Scientist: The target is a SapC family protein from Sphingomonadaceae, possibly one domain of it: MAAPVLLNNIDHRDLRVAIGHHARFGDAINQTRVFPSEFEELQREYAILLRRDEGGVLYATILLGLDPDENLFLTGDRWEARYIPATRARGPFSIGHDATGEPMVFVDPEHPRLTAEGFPVFREHGGNAPLLDHVSAMLQRIYEGVQTERAMYDAWAALDLLTPAVLQLDLDEGRRYNVPDCLTIDTARLAALEAGALGDLHAQDYLRPAFWMASSLGNLRHLIDRKLSRDAHG

The starting binder is a nanobody, numbered sequentially rather than by an antibody scheme: ELQLVESGGGLVQAGGSLTVSCAASGFTFSRYPMHWSRQAPGKERELVATISRGGSTKYADTVKGRFTISRDNAKNTLYLQMNSLKPEDTAMYYCARSTGFKPGIMYWGQGTQVTVSG

Co-folded model of the target and the binder:
Amino acid sequence: MAAPVLLNNIDHRDLRVAIGHHARFGDAINQTRVFPSEFEELQREYAILLRRDEGGVLYATILLGLDPDENLFLTGDRWEARYIPATRARGPFSIGHDATGEPMVFVDPEHPRLTAEGFPVFREHGGNAPLLDHVSAMLQRIYEGVQTERAMYDAWAALDLLTPAVLQLDLDEGRRYNVPDCLTIDTARLAALEAGALGDLHAQDYLRPAFWMASSLGNLRHLIDRKLSRDAHG
Amino acid sequence: ELQLVESGGGLVQAGGSLTVSCAASGFTFSRYPMHWSRQAPGKERELVATISRGGSTKYADTVKGRFTISRDNAKNTLYLQMNSLKPEDTAMYYCARSTGFKPGIMYWGQGTQVTVSG
């Protein structure tokens, strides 16, 4: 149980990381936290929902499966989507704060993705290998999203834009799934906002993500289709 | 290619002062945040000071008020002025560049030894 350590070109010069997505890397999960900074990509393929934690704090999640430990986007070693949520795409890397308080990339030295058969993290002659460039971009999305999410979700709540999402998913004969305690955007209330409130949301760029979240619920049909297809071939 | 060469380390008595410097080459110095890190014997490396491309500074609590990071973009040189030195400041001091993004990724130099006696 080693704590993550600061990633750097000296201590981790020879670090290699396995690519791909699989249960052995922890990807067999039925939901994952997501952030406003990735809603535009996510809304094309995933249902984005809000939930409250035990402290009442709003956070966003996407559904990946209907049963525990189920990820309907996993096939073999591939995540079958154009966009992989940043919390999964970051692999063994995370955001930590150094002694000066600066956000830096850390690595879990005992992460299962760390293997001699993996891809390099740093180039032999210096600089980031392509894998690290991609991971860095994903961590930047997480960082930016964490900075924005609280204010945005609270602004939506203050305008009464949030409503319970009734997620009763009927698959085939006799199978029904309920996904409780989710919130979404009430599109009628959004459409009825007076000009001043609408302008305030737009000025903060809180308006587009609200539409993206509302529109994303159409992707629940795709999740159901993946479940039915997997059961038919399975 | 990218080179960070530290100098100015040495032996100094407790309560004394020392400035270490870092000559940078192989990249456009002014466009990157720069850092000083240190590693004491038997301890993990730690970041002690950061200066942004625009000159904003941050310090670890253990050195705040005693150390000053600065940069001279015309000379591609990074500095760390260390005052009121304590024996626990004894370490190898490393110049580092990070990416301009948050979170950052560190690239370290070879280091210069600072030893505080007394």
């Amino acid at each position: 149980m080693a704590a993550p350590v600061l990633l750097n070109n000296i201590d981790h010069r020879d670090l290699r990381v396995a690519i791909g997505h699989h249960a052995r890397f922890g990807d067999a999960i039925n939901q994952t936290r997501v952030f406003p900074s990735e809603f535009e990509e996510l809304q094309r393929e995933y249902a984005i929902l809000l939930r409250r934690d035990e402290g009442g704090v709003l956070y966003a999640t996407i559904l990946l499966g209907l049963d525990p430990d189920e990820n309907l986007f996993l096939t073999g070693d591939r995540w079958e989507a154009r966009y992989i949520p940043a919390t999964r795409a970051r692999g063994p890397f995370s955001i930590g704060h150094d002694a000066t308080g600066e956000p830096m990339v850390f690595v879990d030295p005992e992460h299962p993705r760390l293997t001699a058969e993996g891809f390099p993290v740093f180039r032999e002659h210096g600089g980031n290998a392509p894998l690290l460039d991609h991971v860095s971009a994903m961590l930047q999305r997480i960082y930016e999203g964490v900075q924005t999410e609280r204010a945005m979700y609270d602004a939506w709540a203050a305008l009464d834009l949030l409503t319970p999402a009734v997620l009763q998913l009927d698959l085939d004969e006799g199978r029904r799934y309920n996904v409780p305690d989710c919130l979404t955007i009430d599109t009628a209330r959004l459409a009825a906002l007076e000009a001043g409130a609408l302008g305030d949301l737009h000025a903060q760029d809180y308006l587009r993500p609200a539409f993206w979240m509302a529109s994303s619920l159409g992707n629940l049909r795709h999740l159901i289709d993946r479940k039915l297809s997997r059961d038919a071939h399975g | 290619e990218l080179q960070l060469v530290e100098s100015g380390g040495g032996l100094v008595q407790a309560g004394g002062s020392l400035t270490v410097s870092c000559a940078a080459s192989g990249f456009t110095f002014s466009r990157y945040p720069m850092h000083w890190s240190r590693q004491a014997p038997g301890k993990e490396r730690e970041l002690v000071a950061t200066i942004s491309r625009g000159g904003s500074t941050k310090y670890a609590d253990t050195v705040k008020g005693r150390f000053t990071i600065s940069r001279d973009n015309a000379k591609n040189t990074l500095y760390l002025q260390m005052n009121s030195l304590k024996p626990e400041d004894t370490a190898m001091y490393y110049c580092a560049r990070s990416t301009g993004f948050k979170p950052g990724i560190m690239y370290w130099g070879q280091g210069t030894q600072v030893t505080v006696s007394g």

Where does it sit?

Colleague: All structures and binding outcomes here are computed predictions, not measurements. The binder's CDR3 pairs backbone to backbone with the target strand spanning Pro103 to Val105, beside a helix bearing Leu139, Gln140 and Tyr143. Framework residues reach the target's N-terminal loop. Both chains have a Pro103.

Scientist: The template, our running best, begins as this design. What does Thr50Ser do in CDR2, where threonine grazes target Thr100?

Colleague: Computed binding holds level, so the template stays. Serine makes no lasting contact, and binder Ile105 leaves target Phe122. Threonine's methyl group seems to contribute little.

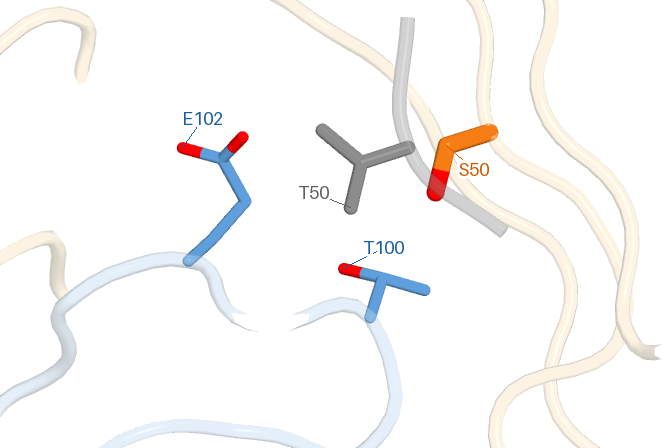
Thr50Ser near target Thr100 and Glu102, with the old side chain gray, the new one orange and target residues blue. Throughout, dashed lines are the polar contacts of just the one model drawn; a bond that most other predictions lack is treated as absent in the text.

Scientist: Binder Lys102 lies against target Pro103 and Tyr143. How does Lys102Ile fare?

Colleague: It underperforms in silico. Isoleucine keeps both partners, and binder Tyr107 adds target Gly126, so the contacts don't explain the drop. Lysine's charge may suit the nearby target Glu102.

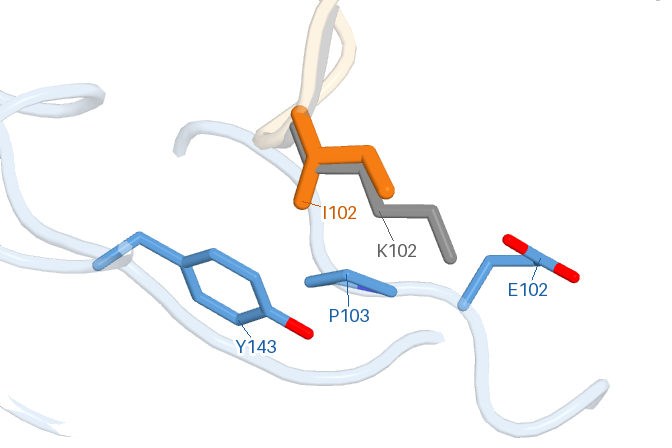
Lys102Ile beside target Glu102, Pro103 and Tyr143.

Scientist: What about Thr50Asn, Lys102Phe, Pro103Phe and Tyr107Asn together? Binder Pro103 nestles among target Ile95, Pro103, Met104, Val105, Leu139 and Gln140. Binder Tyr107 touches target Asn9, Phe122 and Gly127 and hydrogen-bonds to Asn128.

Colleague: Computed binding goes down sharply, and no reliable complex emerges. Phenylalanine may crowd the proline's niche while asparagine gives up tyrosine's aromatic packing, but the effects can't be separated.

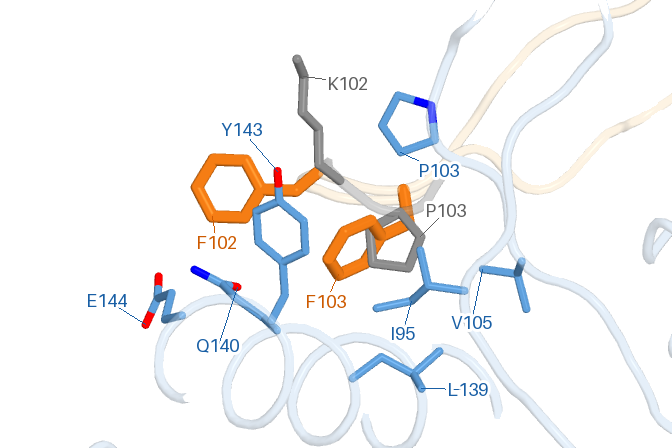
Pro103Phe and Lys102Phe with target Ile95, Leu139, Gln140 and Tyr143.

Scientist: Another trial pairs Pro103Ile, in that niche, with Gly104Ala. The glycine's backbone hydrogen-bonds to target Pro103 and Val105.

Colleague: The pair is predicted to diminish binding greatly, leaving the binder's placement uncertain. Proline's ring may shape the loop for strand pairing in a way branched isoleucine cannot.

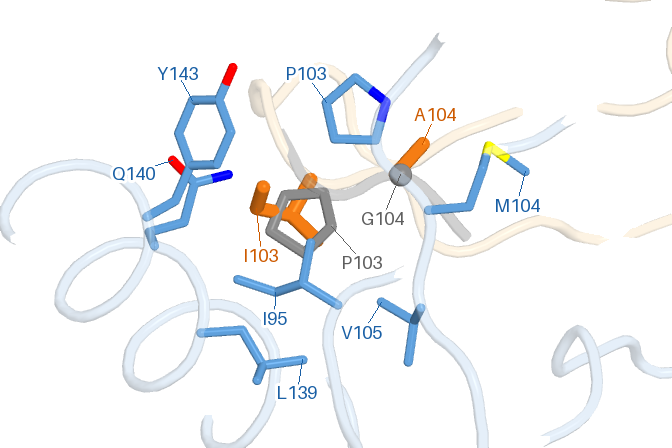
Pro103Ile and Gly104Ala with target Pro103, Met104 and Val105.

Scientist: And Pro103Ile with Gly104Pro, at the same contacts?

Colleague: That underperforms the template in silico. Isoleucine keeps the target strand and reaches Tyr143, but misses Ile95, Leu139 and Gln140. The new proline touches target Met104, and the backbone hydrogen bonds vanish, probably in part because proline has no amide hydrogen. Why this costs less than the alanine version is unclear.

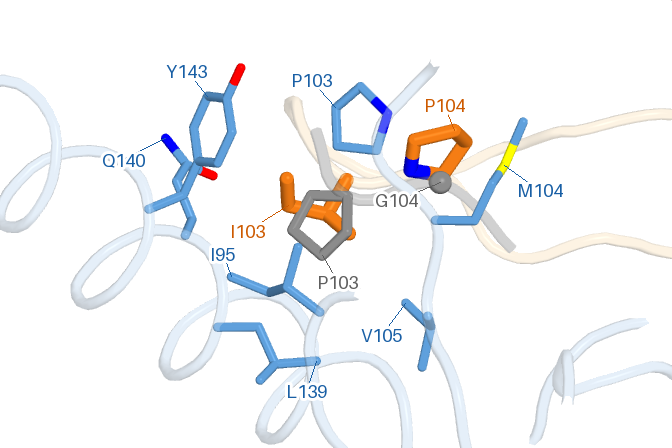
Pro103Ile and Gly104Pro with target Met104, Val105 and Tyr143.

Scientist: How about Pro103Val with Gly104Ile there?

Colleague: Computed binding falls steeply, with no dependable pose to inspect. Adjacent beta-branched residues may distort the loop, though losing proline could be enough by itself.

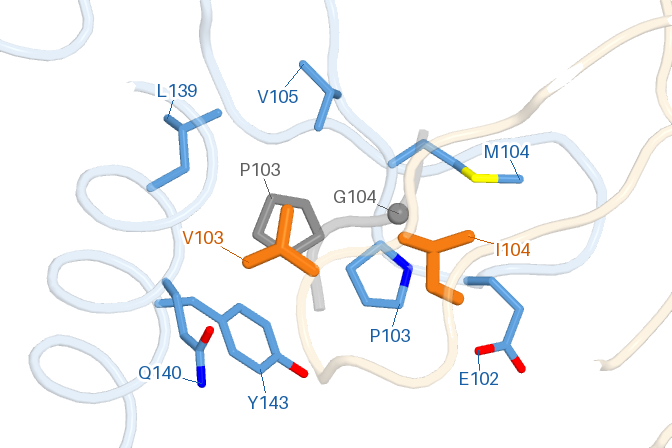
Pro103Val and Gly104Ile with target Glu102, Met104 and Leu139.

Scientist: Binder Lys58 forms a salt bridge with target Glu102. What happens with Lys58Ala plus Pro103Tyr in the niche?

Colleague: This underperforms by a wide margin in silico, and the binder has no trustworthy position. Tyrosine may be too large for the niche, and alanine cannot form the bridge, so either could contribute.

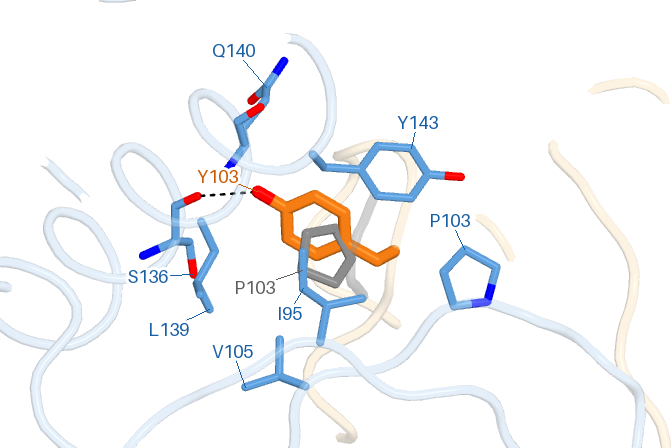
Pro103Tyr among target Ile95, Ser136, Leu139 and Gln140.

Scientist: Still on the starting template, take Tyr59Phe with Arg97Tyr. Binder Tyr59 brushes target Ala99 and Thr100, while binder Arg97 has no regular target partner.

Colleague: Computed binding goes up, and both substitutions enter the template. Neither new residue holds a target contact. Binder Ser98 gains target Met104, while the binder's Lys58 loses its salt bridge and its Ile105 leaves target Phe122. These contacts don't explain the gain, which might come from how the loop is supported.

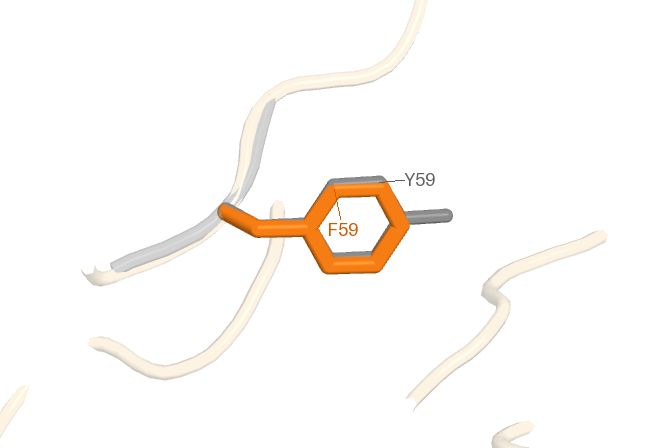
Tyr59Phe, with the old binder overlaid on the new pose and no target residue close enough to draw.

Scientist: Binder Thr99 has no consistent contact with the target. Does Thr99Asp matter?

Colleague: Predicted binding is about the same, and threonine stays. Aspartate finds no partner either, which probably makes its charge harmless.

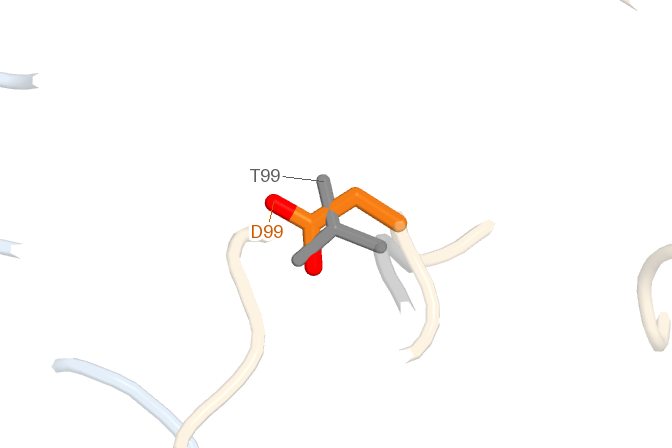
Thr99Asp, with no target residue near enough to show.

Scientist: Consider Ser98Leu, Gly104Leu, Met106Glu and Tyr107Asn. The serine touches target Met104, and the glycine pairs with the strand. The methionine meets target Leu6, Asn8 and Met104, and the tyrosine meets target Asn9, Phe122 and Asn128.

Colleague: Together they are predicted to diminish binding severely. The pose shifts, though binder Leu104 keeps the strand pairing. Binder Leu98 only skims target Met104, the glutamate loses target Leu6 and Asn8, and the asparagine loses target Phe122. Binder Lys102 also loses a salt bridge to target Glu102. Charge on a largely nonpolar patch and the missing aromatic ring are plausible causes.

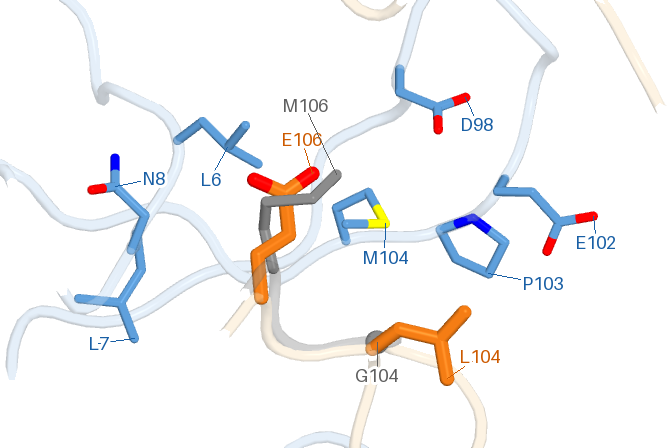
Met106Glu and Gly104Leu with target Leu6, Asn8, Glu102 and Met104.

Scientist: What does Gly104Leu do alone at that strand-pairing position?

Colleague: It outperforms the template in silico and is carried forward. Leucine preserves the backbone hydrogen bonds and rests against target Glu102. Binder Ile105 gains target Ser136, and binder Tyr107 gains target Gly126 and a hydrogen bond to Gly127, though some packing elsewhere is lost. Extra side-chain contact over an intact pairing may be the benefit. The previous drop therefore probably involves the accompanying substitutions.

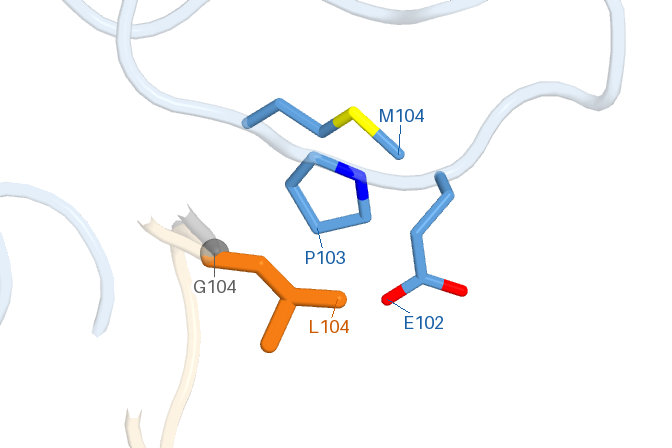
Gly104Leu beside target Glu102, Pro103 and Met104.

Scientist: Next are Gly100Ser, Phe101Lys, Ile105Val and Tyr107Trp. The glycine has no stable contact, and the phenylalanine touches target Ser136 and Gln140. The isoleucine meets target Val105, Leu132 and Ser136, and the tyrosine lies against target Asn9, Phe122, Gly126 and Gly127.

Colleague: The set is predicted to boost binding and joins the template. Binder Lys101 keeps target Gln140 and forms a salt bridge with Glu144. Tryptophan retains tyrosine's packing without its hydrogen bond, valine keeps target Leu132 and Ser136, and serine stays unengaged. The new charge pair and broader ring may help, but neither is tested alone.

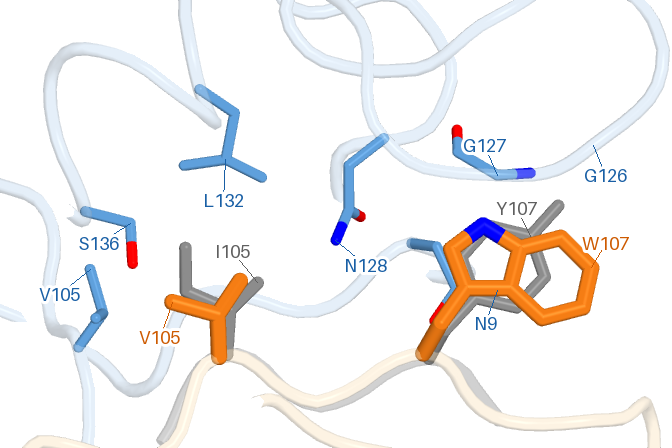
Tyr107Trp and Ile105Val with target Asn9, Gly126, Gly127, Leu132 and Ser136.

Scientist: What of Lys101Phe, Lys102Leu, Pro103Tyr and Trp107Tyr? The lysines bridge to target Glu144 and Glu102 respectively, the proline fills its niche, and the tryptophan covers the target loops around Asn9 and Phe122.

Colleague: Computed binding goes far down, and no credible arrangement remains. Phenylalanine at binder position 101 and tyrosine at 107 are tolerated in earlier templates, so suspicion falls more on replacing the proline and giving up both salt bridges.

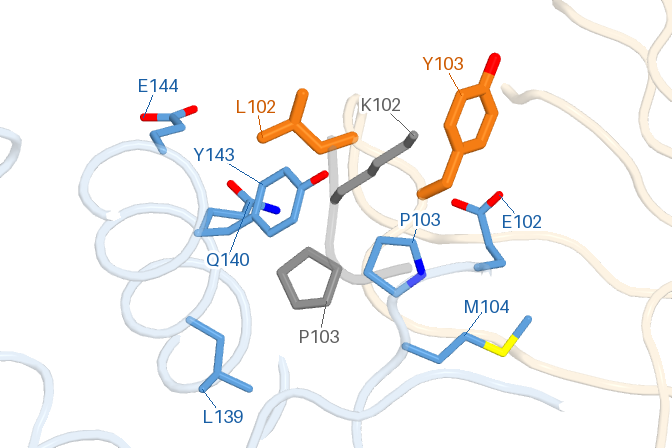
Pro103Tyr and Lys102Leu overlaid on the template's pose, with target Glu102, Leu139 and Tyr143.

Scientist: And Tyr97Ala, Thr99Ile, Lys102Val and Pro103Gln? The tyrosine now grazes target Gly127 and Asn128, and the threonine grazes target Ser136 and Gln140. The lysine and proline hold the same bridge and niche.

Colleague: This variant underperforms heavily in silico, and its contacts can't be assigned with confidence. Polar, flexible glutamine probably suits the mostly hydrophobic niche poorly, although the other substitutions may share the blame.

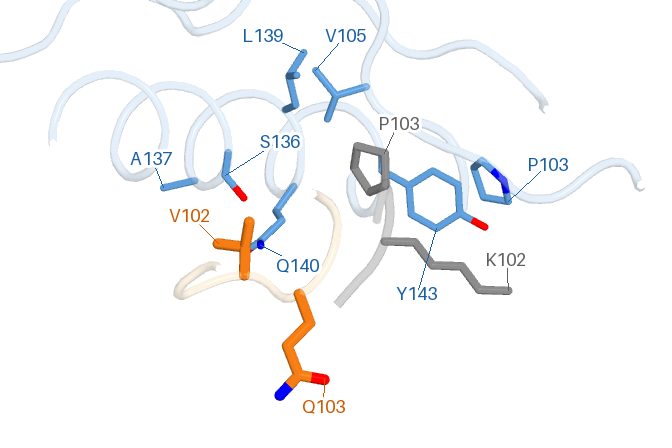
Pro103Gln and Lys102Val overlaid on the template's pose, with target Val105, Leu139 and Tyr143.

Scientist: Binder Lys58 again bridges to target Glu102, which binder Leu104 also touches. How do Lys58Ser and Leu104Phe fare?

Colleague: Computed binding goes down, so the template stands. Phenylalanine keeps the backbone pairing, but neither new residue holds target Glu102, and binder Val105 loses target Ser136. Reduced contact around that glutamate may be responsible.

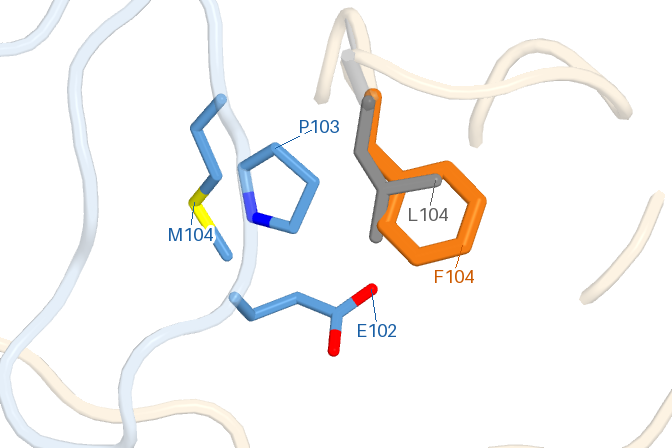
Leu104Phe beside target Glu102, Pro103 and Met104.

Scientist: Which design ranks highest overall?

Colleague: The one carrying Tyr59Phe, Arg97Tyr, Gly100Ser, Phe101Lys, Gly104Leu, Ile105Val and Tyr107Trp. It far outperforms the start in silico, with a confidently predicted interface: ELQLVESGGGLVQAGGSLTVSCAASGFTFSRYPMHWSRQAPGKERELVATISRGGSTKFADTVKGRFTISRDNAKNTLYLQMNSLKPEDTAMYYCAYSTSKKPLVMWWGQGTQVTVSG

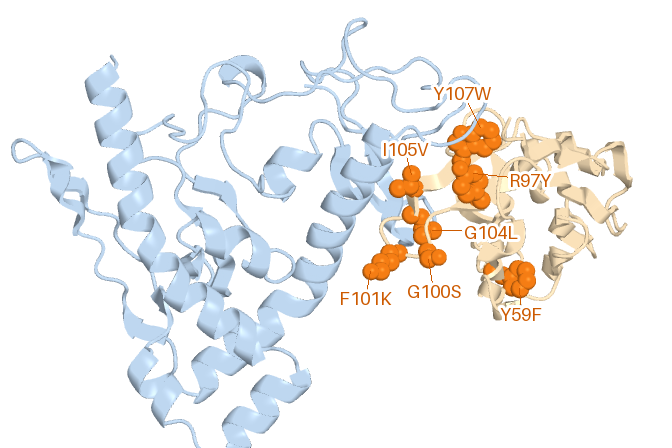
The whole final complex, with the target pale blue, the binder pale orange and side chains that differ from the start as orange spheres.

Scientist: So what does this target want from a binder?

Colleague: The predictions favor a CDR3 that pairs with the target strand and sets a proline, at binder position 103, between that strand and the helix. Binder position 104 should keep its backbone hydrogen bonds, with leucine preferred to glycine. Lysines at binder positions 101 and 102 complement target Glu144 and Glu102, with binder Lys58 also reaching the latter. The favored binder continues with a branched hydrophobic residue at 105, methionine at 106 against target Met104, and aromatic rings at 107 and 108 against the target's loops.

Avoid replacing the binder's Pro103, since every variant that does so underperforms in silico, although each carries other substitutions too. The predictions also disfavor isoleucine at binder position 102 and, on the weaker evidence of combined substitutions, proline at 104, glutamate at 106 and asparagine at 107.